# Shaping a nanobody against an FkbM family methyltransferase

Target, an FkbM family methyltransferase from Pseudomonadota: MLYETKDNFKIYLDLRQYHMTFGIFNGQYEKFDIDIIKAVTPDKGVFFDVGGNVGYYSLSVATKPNFSGKIVSFEPLPHLWNLFSKSIVENKLSKIVTVHKLALADAPGTMELNTAEHTVNAGATSLIAGSGNTKSERSTKVETLDAMAKGLKPDSIKIDIEGAEGLFFAGAVKTIPASNPTMLVEVNREVLATLSKTTPGRIFDRLAGWGYEVWEVLEDSVRQLPTPQAIDTAFPAGRVANILAIHPDRKRDVAERLKTLNLTL

Starting nanobody: QVQLQESGGGLVQAGGSLRLSCAASGNTLRGKPMGWYRQAPGKEREFVAAIGKGGNTLYADSVKGRFTISRDNAKNTVYLQMNSLKPEDTAVYYCASPDGGYWGQGTQVTVSS

Folding the sequences together gives this model.
């Protein structure tokens, strides 16, 4: 279903993802989180969209005023990748936005897609597959971010891969420290434990090891999480939300950009 | 918590019309997107229509031009006007507040040829 958003781009919606589709339709789907990633991505910057789904984050960044940068997205589910690809063409964004039909994790391999909510471990990694159960959705290619970046240095990254975030970071050990991107990361304790065999506190330790500050994204504000215990407390079972990871080398620039949202770091 | 109750279903001949109603209780529908879904026997539940808080609408291609979704926030009610009904429209129709995960019990619509 092709829909024209209030943000002046067209998107092919997956009507089976009713929460996302109705949120987009009402202009409220992760609006604060979208506004953050748009603000922290420079006009000529490079944005990586990991778990691109139907492309809402990528298209929102690509169509922000004065954007002339580059977007690289990764979506392993063939149906979602196809909708996203069609939306890129519909908006004439093929020179700015690229979407790869693959999953990002800790090593190259394959991932099974046709077992809903099962842990996926194919060759080097496993991911929880979505709702597809046709033969064309049985498996997908898995790569690392370090292999796929190909010398690009992202200024910002969105990571929402439903529990594979720990595996993603393990495959990004060259790219992330080389460019210190500002990152928006989904945290869901249960699926992190299941798929990445990790915890919010261990995600914090990885980010802190690269020098990052970690901020909790609330409904209309952000709050620093200064310790692994703070993130573990903030993300109990049943809570799903984003954190914002800011490297000190970018903090002055990010803080200035976030003033457009009435945020103070 | 929202409770949704559909009404207005029934048996109608092809080319006929029905108006479905969805009354909400326990909380207001104001500011929430609302939708209609349907499920025919042996088929997956499918999208029919949606209405946003600003009154903007979205329709499945199979019903566009024949069905009209509307809302009355004062009555806390959502409507589906169904015109030019076809046998293929035979299904249980569900009202939903999808972002809150609330669904009605459904109302049967049967279109005879």

The site on the target spans helical residues Y18, H19, F22, G23, F25 and N26, strand residues M1, Y3 and E4, and loop residues K6, L15, Q28 and Y29. Numbering runs sequentially along each chain, without an antibody scheme. Every structure and outcome here is computed, and none is measured.

Initially, binder P33, Y37, F47, A50 and P98 surround target F22, while A50, N56 and L58 meet target F25. Each round alters the template, the best design so far, and is compared with it.

## Round 1: G35->T

With G35->T in CDR1, predicted affinity is higher. Glycine only grazes target F22, whereas threonine packs against the ring, probably filling space that glycine leaves empty. T35 joins the template.

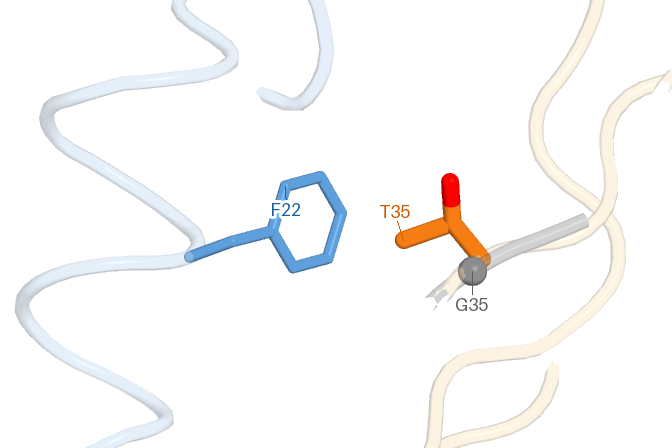
G35->T beside target F22, with the old side chain gray, the new one orange and target residues blue. The close-ups each come from a single predicted structure, whose polar contacts are dashed; the text follows the consensus of the predictions, so the two can differ.

## Round 2: G52->N and D99->Y

Together, G52->N in CDR2 and D99->Y in CDR3 are predicted to improve binding greatly. G52 has little contact with target F25 and N26; asparagine packs on both and hydrogen-bonds to the F25 backbone. Binder N56 meanwhile loses its own bond to that backbone and its packing on F25.

D99 has no steady partner, but Y99 lies against target H19, F22, G23 and Q28 and makes a backbone hydrogen bond with H19. Either change could explain the gain, and both are carried forward.

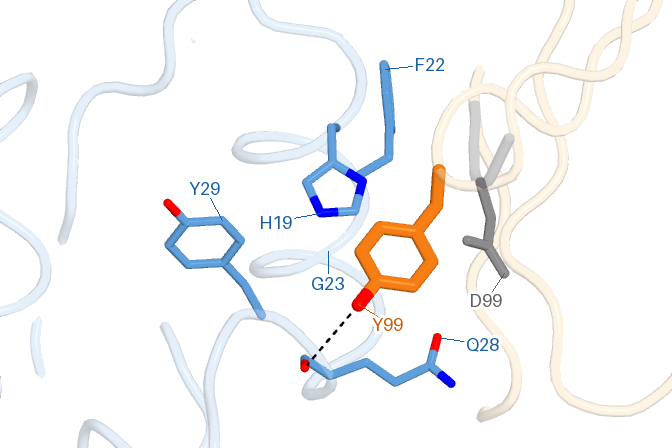
D99->Y with target H19, F22, G23, Q28 and Y29.

## Round 3: N52->Q and Y59->I

Predicted affinity is far lower with the CDR2 pair N52->Q and Y59->I. The variant cannot be placed reliably on the target, so its contacts are unknown. N52 bonds to the backbone of target F25, while Y59 only brushes target M1. That makes the longer glutamine the likelier cause, though this round cannot separate the changes. The template stands.

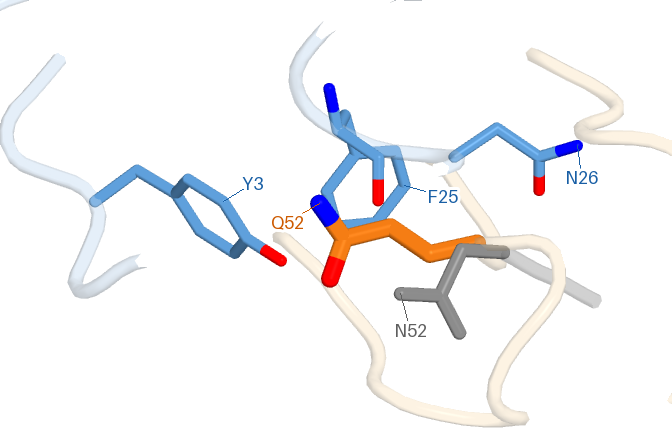
N52->Q laid onto the earlier design's pose, with target Y3, F25 and N26.

## Round 4: L58->M

The CDR2 change L58->M leaves predicted affinity about the same. Leucine packs on target M1 and F25; methionine keeps these contacts and also reaches target Y3. Both hydrophobic side chains seem to suit this patch, and the added contact brings no clear benefit. L58 stays.

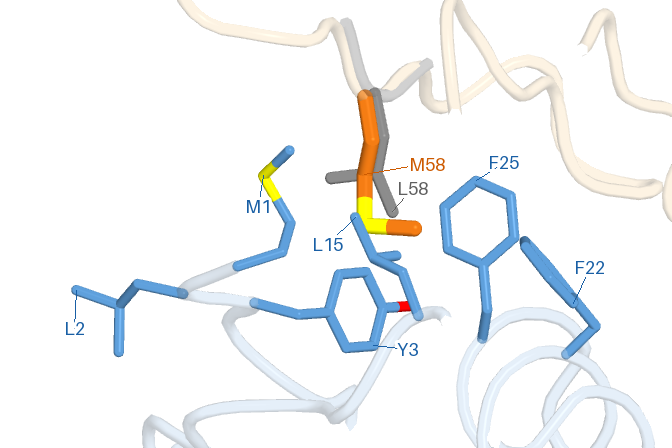
L58->M with target M1, L2, Y3, L15, F22 and F25.

## Round 5: N56->E

N56->E, also in CDR2, is predicted to improve binding. Since round 2, N56 has made only glancing contact with target F25. Glutamate packs on target Y3 and F25, hydrogen-bonds to Y3 and forms a salt bridge with target K6. Its extra length and negative charge plausibly bring these polar partners into play. E56 enters the template.

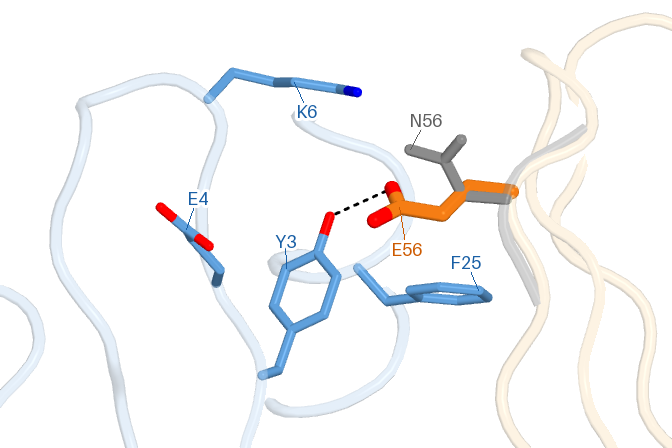
N56->E with target Y3, E4, K6 and F25.

## Round 6: L58->V

Shortening the side chain with L58->V gives lower predicted affinity. In the current template, leucine rests on target Y3 and F25, whereas valine touches M1 and F25. Packing is also lost between binder Y37 and target F22, binder F47 and target M1, and binder E56 and target F25. The short, branched valine may fill the space poorly and unsettle its neighbors. Leucine is retained.

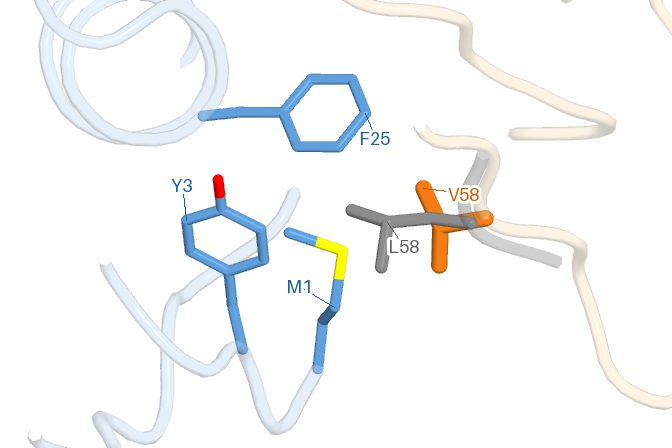
L58->V with target M1, Y3 and F25.

## Round 7: N52->Y

N52->Y is predicted to impair binding severely. No dependable model of the complex emerges. Asparagine fits against target F25 and N26, and a bulky ring probably cannot sit there while reproducing the bond to the F25 backbone. The template keeps N52.

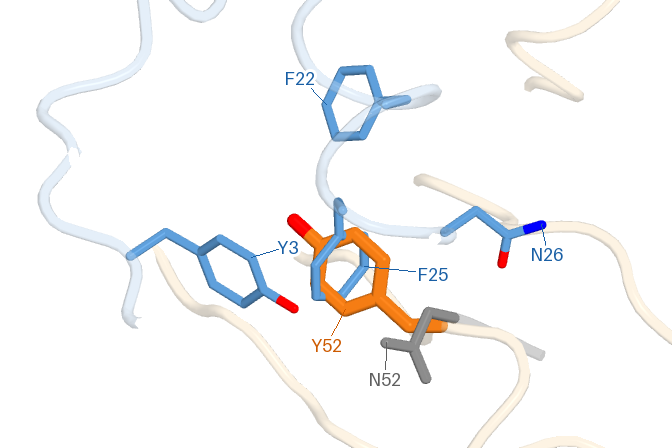
N52->Y laid onto the earlier design's pose, with target Y3, F22, F25 and N26.

## Round 8: G31->N and P98->G

Predicted affinity is lower when G31->N in CDR1 is combined with P98->G in CDR3. Position 31 keeps its backbone hydrogen bond with target N26. Position 98 trades proline's packing on target Y18 and F22 for a backbone hydrogen bond with Y18.

Elsewhere, binder Y99 gains a hydrogen bond to target Q28, but binder Y37 loses its bond to the target L15 backbone and its packing on F22, and binder W103 loses its packing on target Y18. Removing the rigid proline ring may loosen this cluster, although neither change is tested alone. Both are dropped.

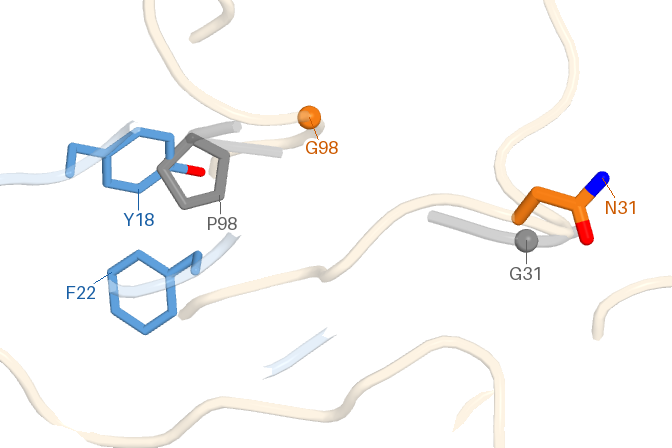
G31->N and P98->G, with target Y18 and F22.

## Round 9: Y99->L

After Y99->L, predicted affinity is essentially unchanged. Leucine covers target H19, F22, G23 and Q28 just as tyrosine does, although the backbone bond with H19 disappears, as does the packing of binder Y37 on F22. This suggests that covering the patch matters more than having an aromatic ring. Y99 remains.

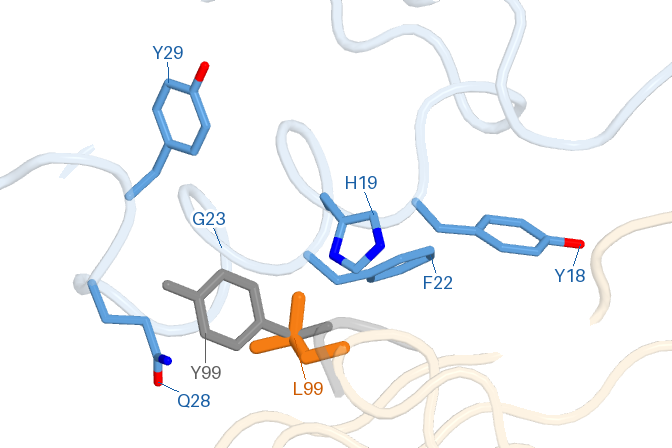
Y99->L with target Y18, H19, F22, G23, Q28 and Y29.

## Round 10: G31->S

G31->S makes little difference to predicted affinity. Serine preserves the backbone hydrogen bond with target N26, as asparagine does in round 8, and adds no contact. Position 31 appears to contribute through its main chain. The template keeps glycine.

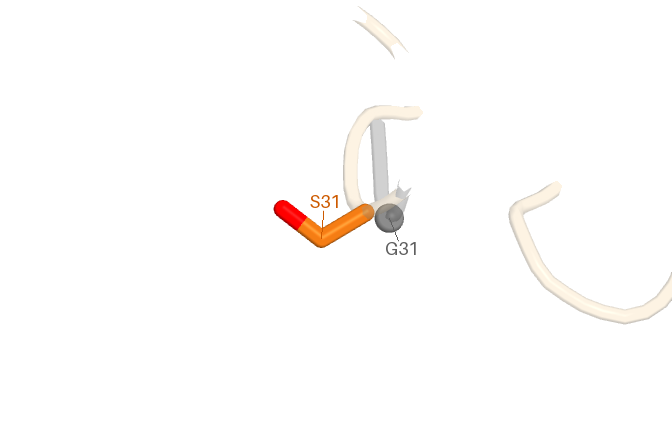
G31->S, with no target residue close enough to be drawn.

## Round 11: I51->Y

For I51->Y in CDR2, predicted affinity is much lower. Isoleucine scarcely touches target F25, and the variant has no trustworthy bound model, so the contacts do not explain the loss. Position 51 usually faces a nanobody's core, where tyrosine might distort the loop carrying N52. I51 is kept.

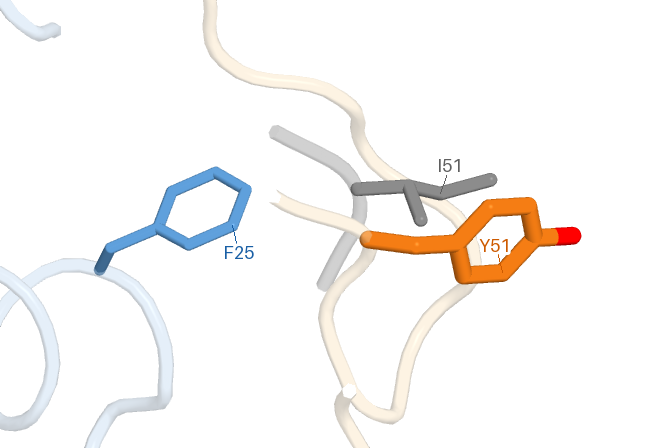
I51->Y near target F25.

## Round 12: N52->Q

On its own, N52->Q is predicted to impair binding greatly. The complex again cannot be modelled with confidence, so glutamine is enough for such a loss without the Y59->I of round 3. It offers the same amide as asparagine, but an extra methylene probably misplaces that group relative to the target F25 backbone. The change is discarded.

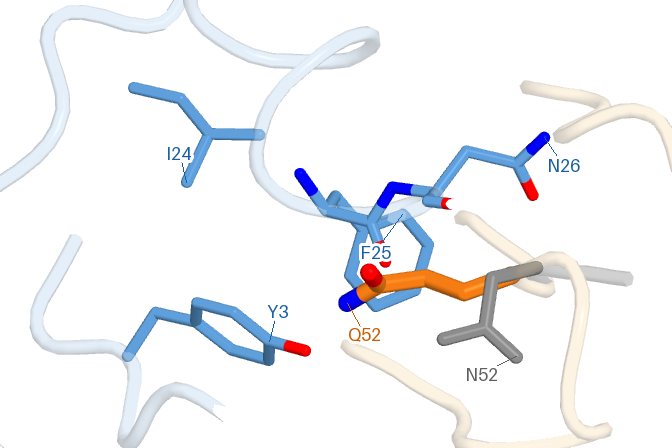
N52->Q laid onto the earlier design's pose, with target Y3, I24, F25 and N26.

## Round 13: L58->D

Predicted affinity is far lower with L58->D. The model settles on no reliable placement. Aspartate would put a short, charged group where leucine meets the rings of target Y3 and F25, likely sacrificing packing and paying to shed water. L58 stays in the template.

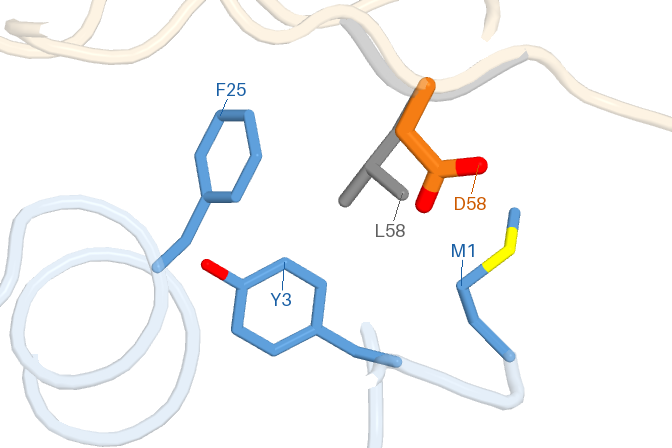
L58->D laid onto the earlier design's pose, with target M1, Y3 and F25.

## Round 14: N52->G

Restoring the original residue with N52->G is predicted to impair binding sharply. No convincing complex forms in the prediction, and glycine has no side chain to bond to the target F25 backbone. The starting design may tolerate G52 because its N56 supplies such a bond, which E56 does not. N52 is retained.

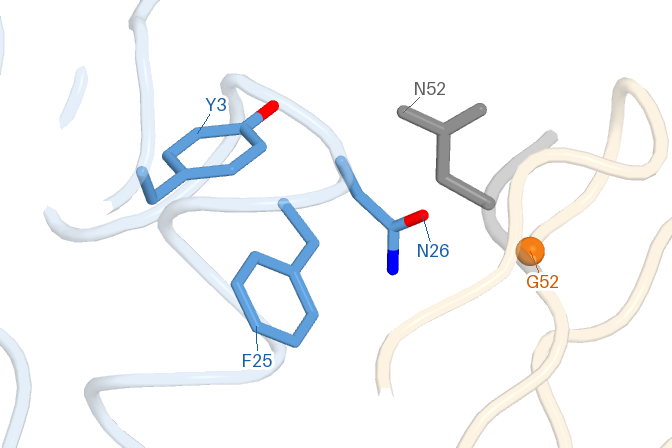
N52->G with target Y3, F25 and N26.

## Round 15: N52->H and P98->I

Pairing N52->H with P98->I makes predicted affinity far lower. The variant's position on the target is too uncertain to read contacts. Histidine may miss asparagine's bonding geometry at target F25, and isoleucine may disturb proline's fit against target Y18 and F22. Earlier results at position 52 cast suspicion on histidine, but neither change is isolated. Neither is adopted.

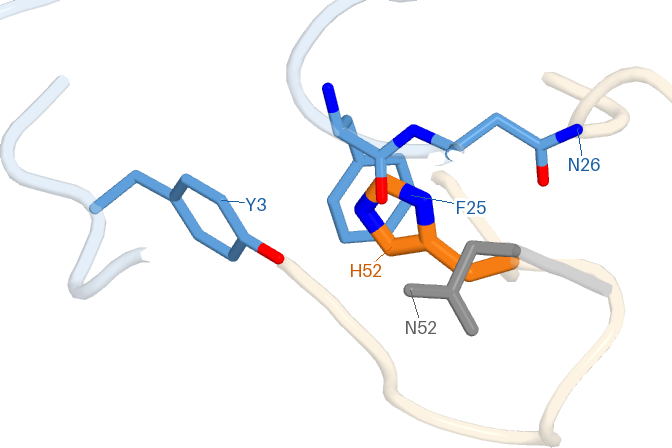
N52->H laid onto the earlier design's pose, with target Y3, F25 and N26.

## The resulting design

The best design is the template from round 5, carrying G35->T, G52->N, N56->E and D99->Y. Its predicted affinity is far higher than the starting nanobody's, and its interface is modelled with confidence.

Final sequence: QVQLQESGGGLVQAGGSLRLSCAASGNTLRGKPMTWYRQAPGKEREFVAAINKGGETLYADSVKGRFTISRDNAKNTVYLQMNSLKPEDTAVYYCASPYGGYWGQGTQVTVSS

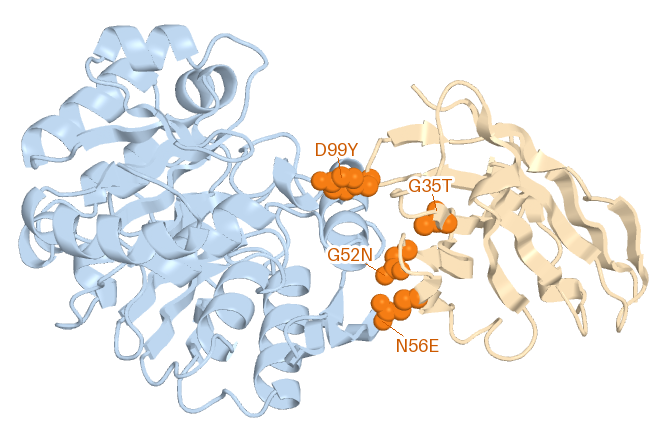
The whole final complex, with the target pale blue, the binder pale orange and side chains that differ from the start as orange spheres.

## What this target wants from a binder

The predictions favor close packing around target F22 and F25. Binder P33, T35, Y37, F47, A50, P98 and Y99 enclose F22, with threonine preferred over glycine at 35. Beside target F25, position 58 favors a hydrophobic side chain with enough reach, such as leucine or methionine. At 99, either tyrosine or leucine covers the patch around target H19 and G23.

Polar groups appear to need precise placement. The models favor asparagine at binder position 52 for the target F25 backbone, and glutamate at 56 for target Y3 and K6. Binder G31 and K53 make backbone hydrogen bonds with target N26, and serine serves about as well at 31.

The predictions argue against glutamine, tyrosine or glycine at 52, valine or aspartate at 58, and tyrosine at 51. Keeping P98 is prudent, though its replacements, like histidine at 52, are tested only alongside another change.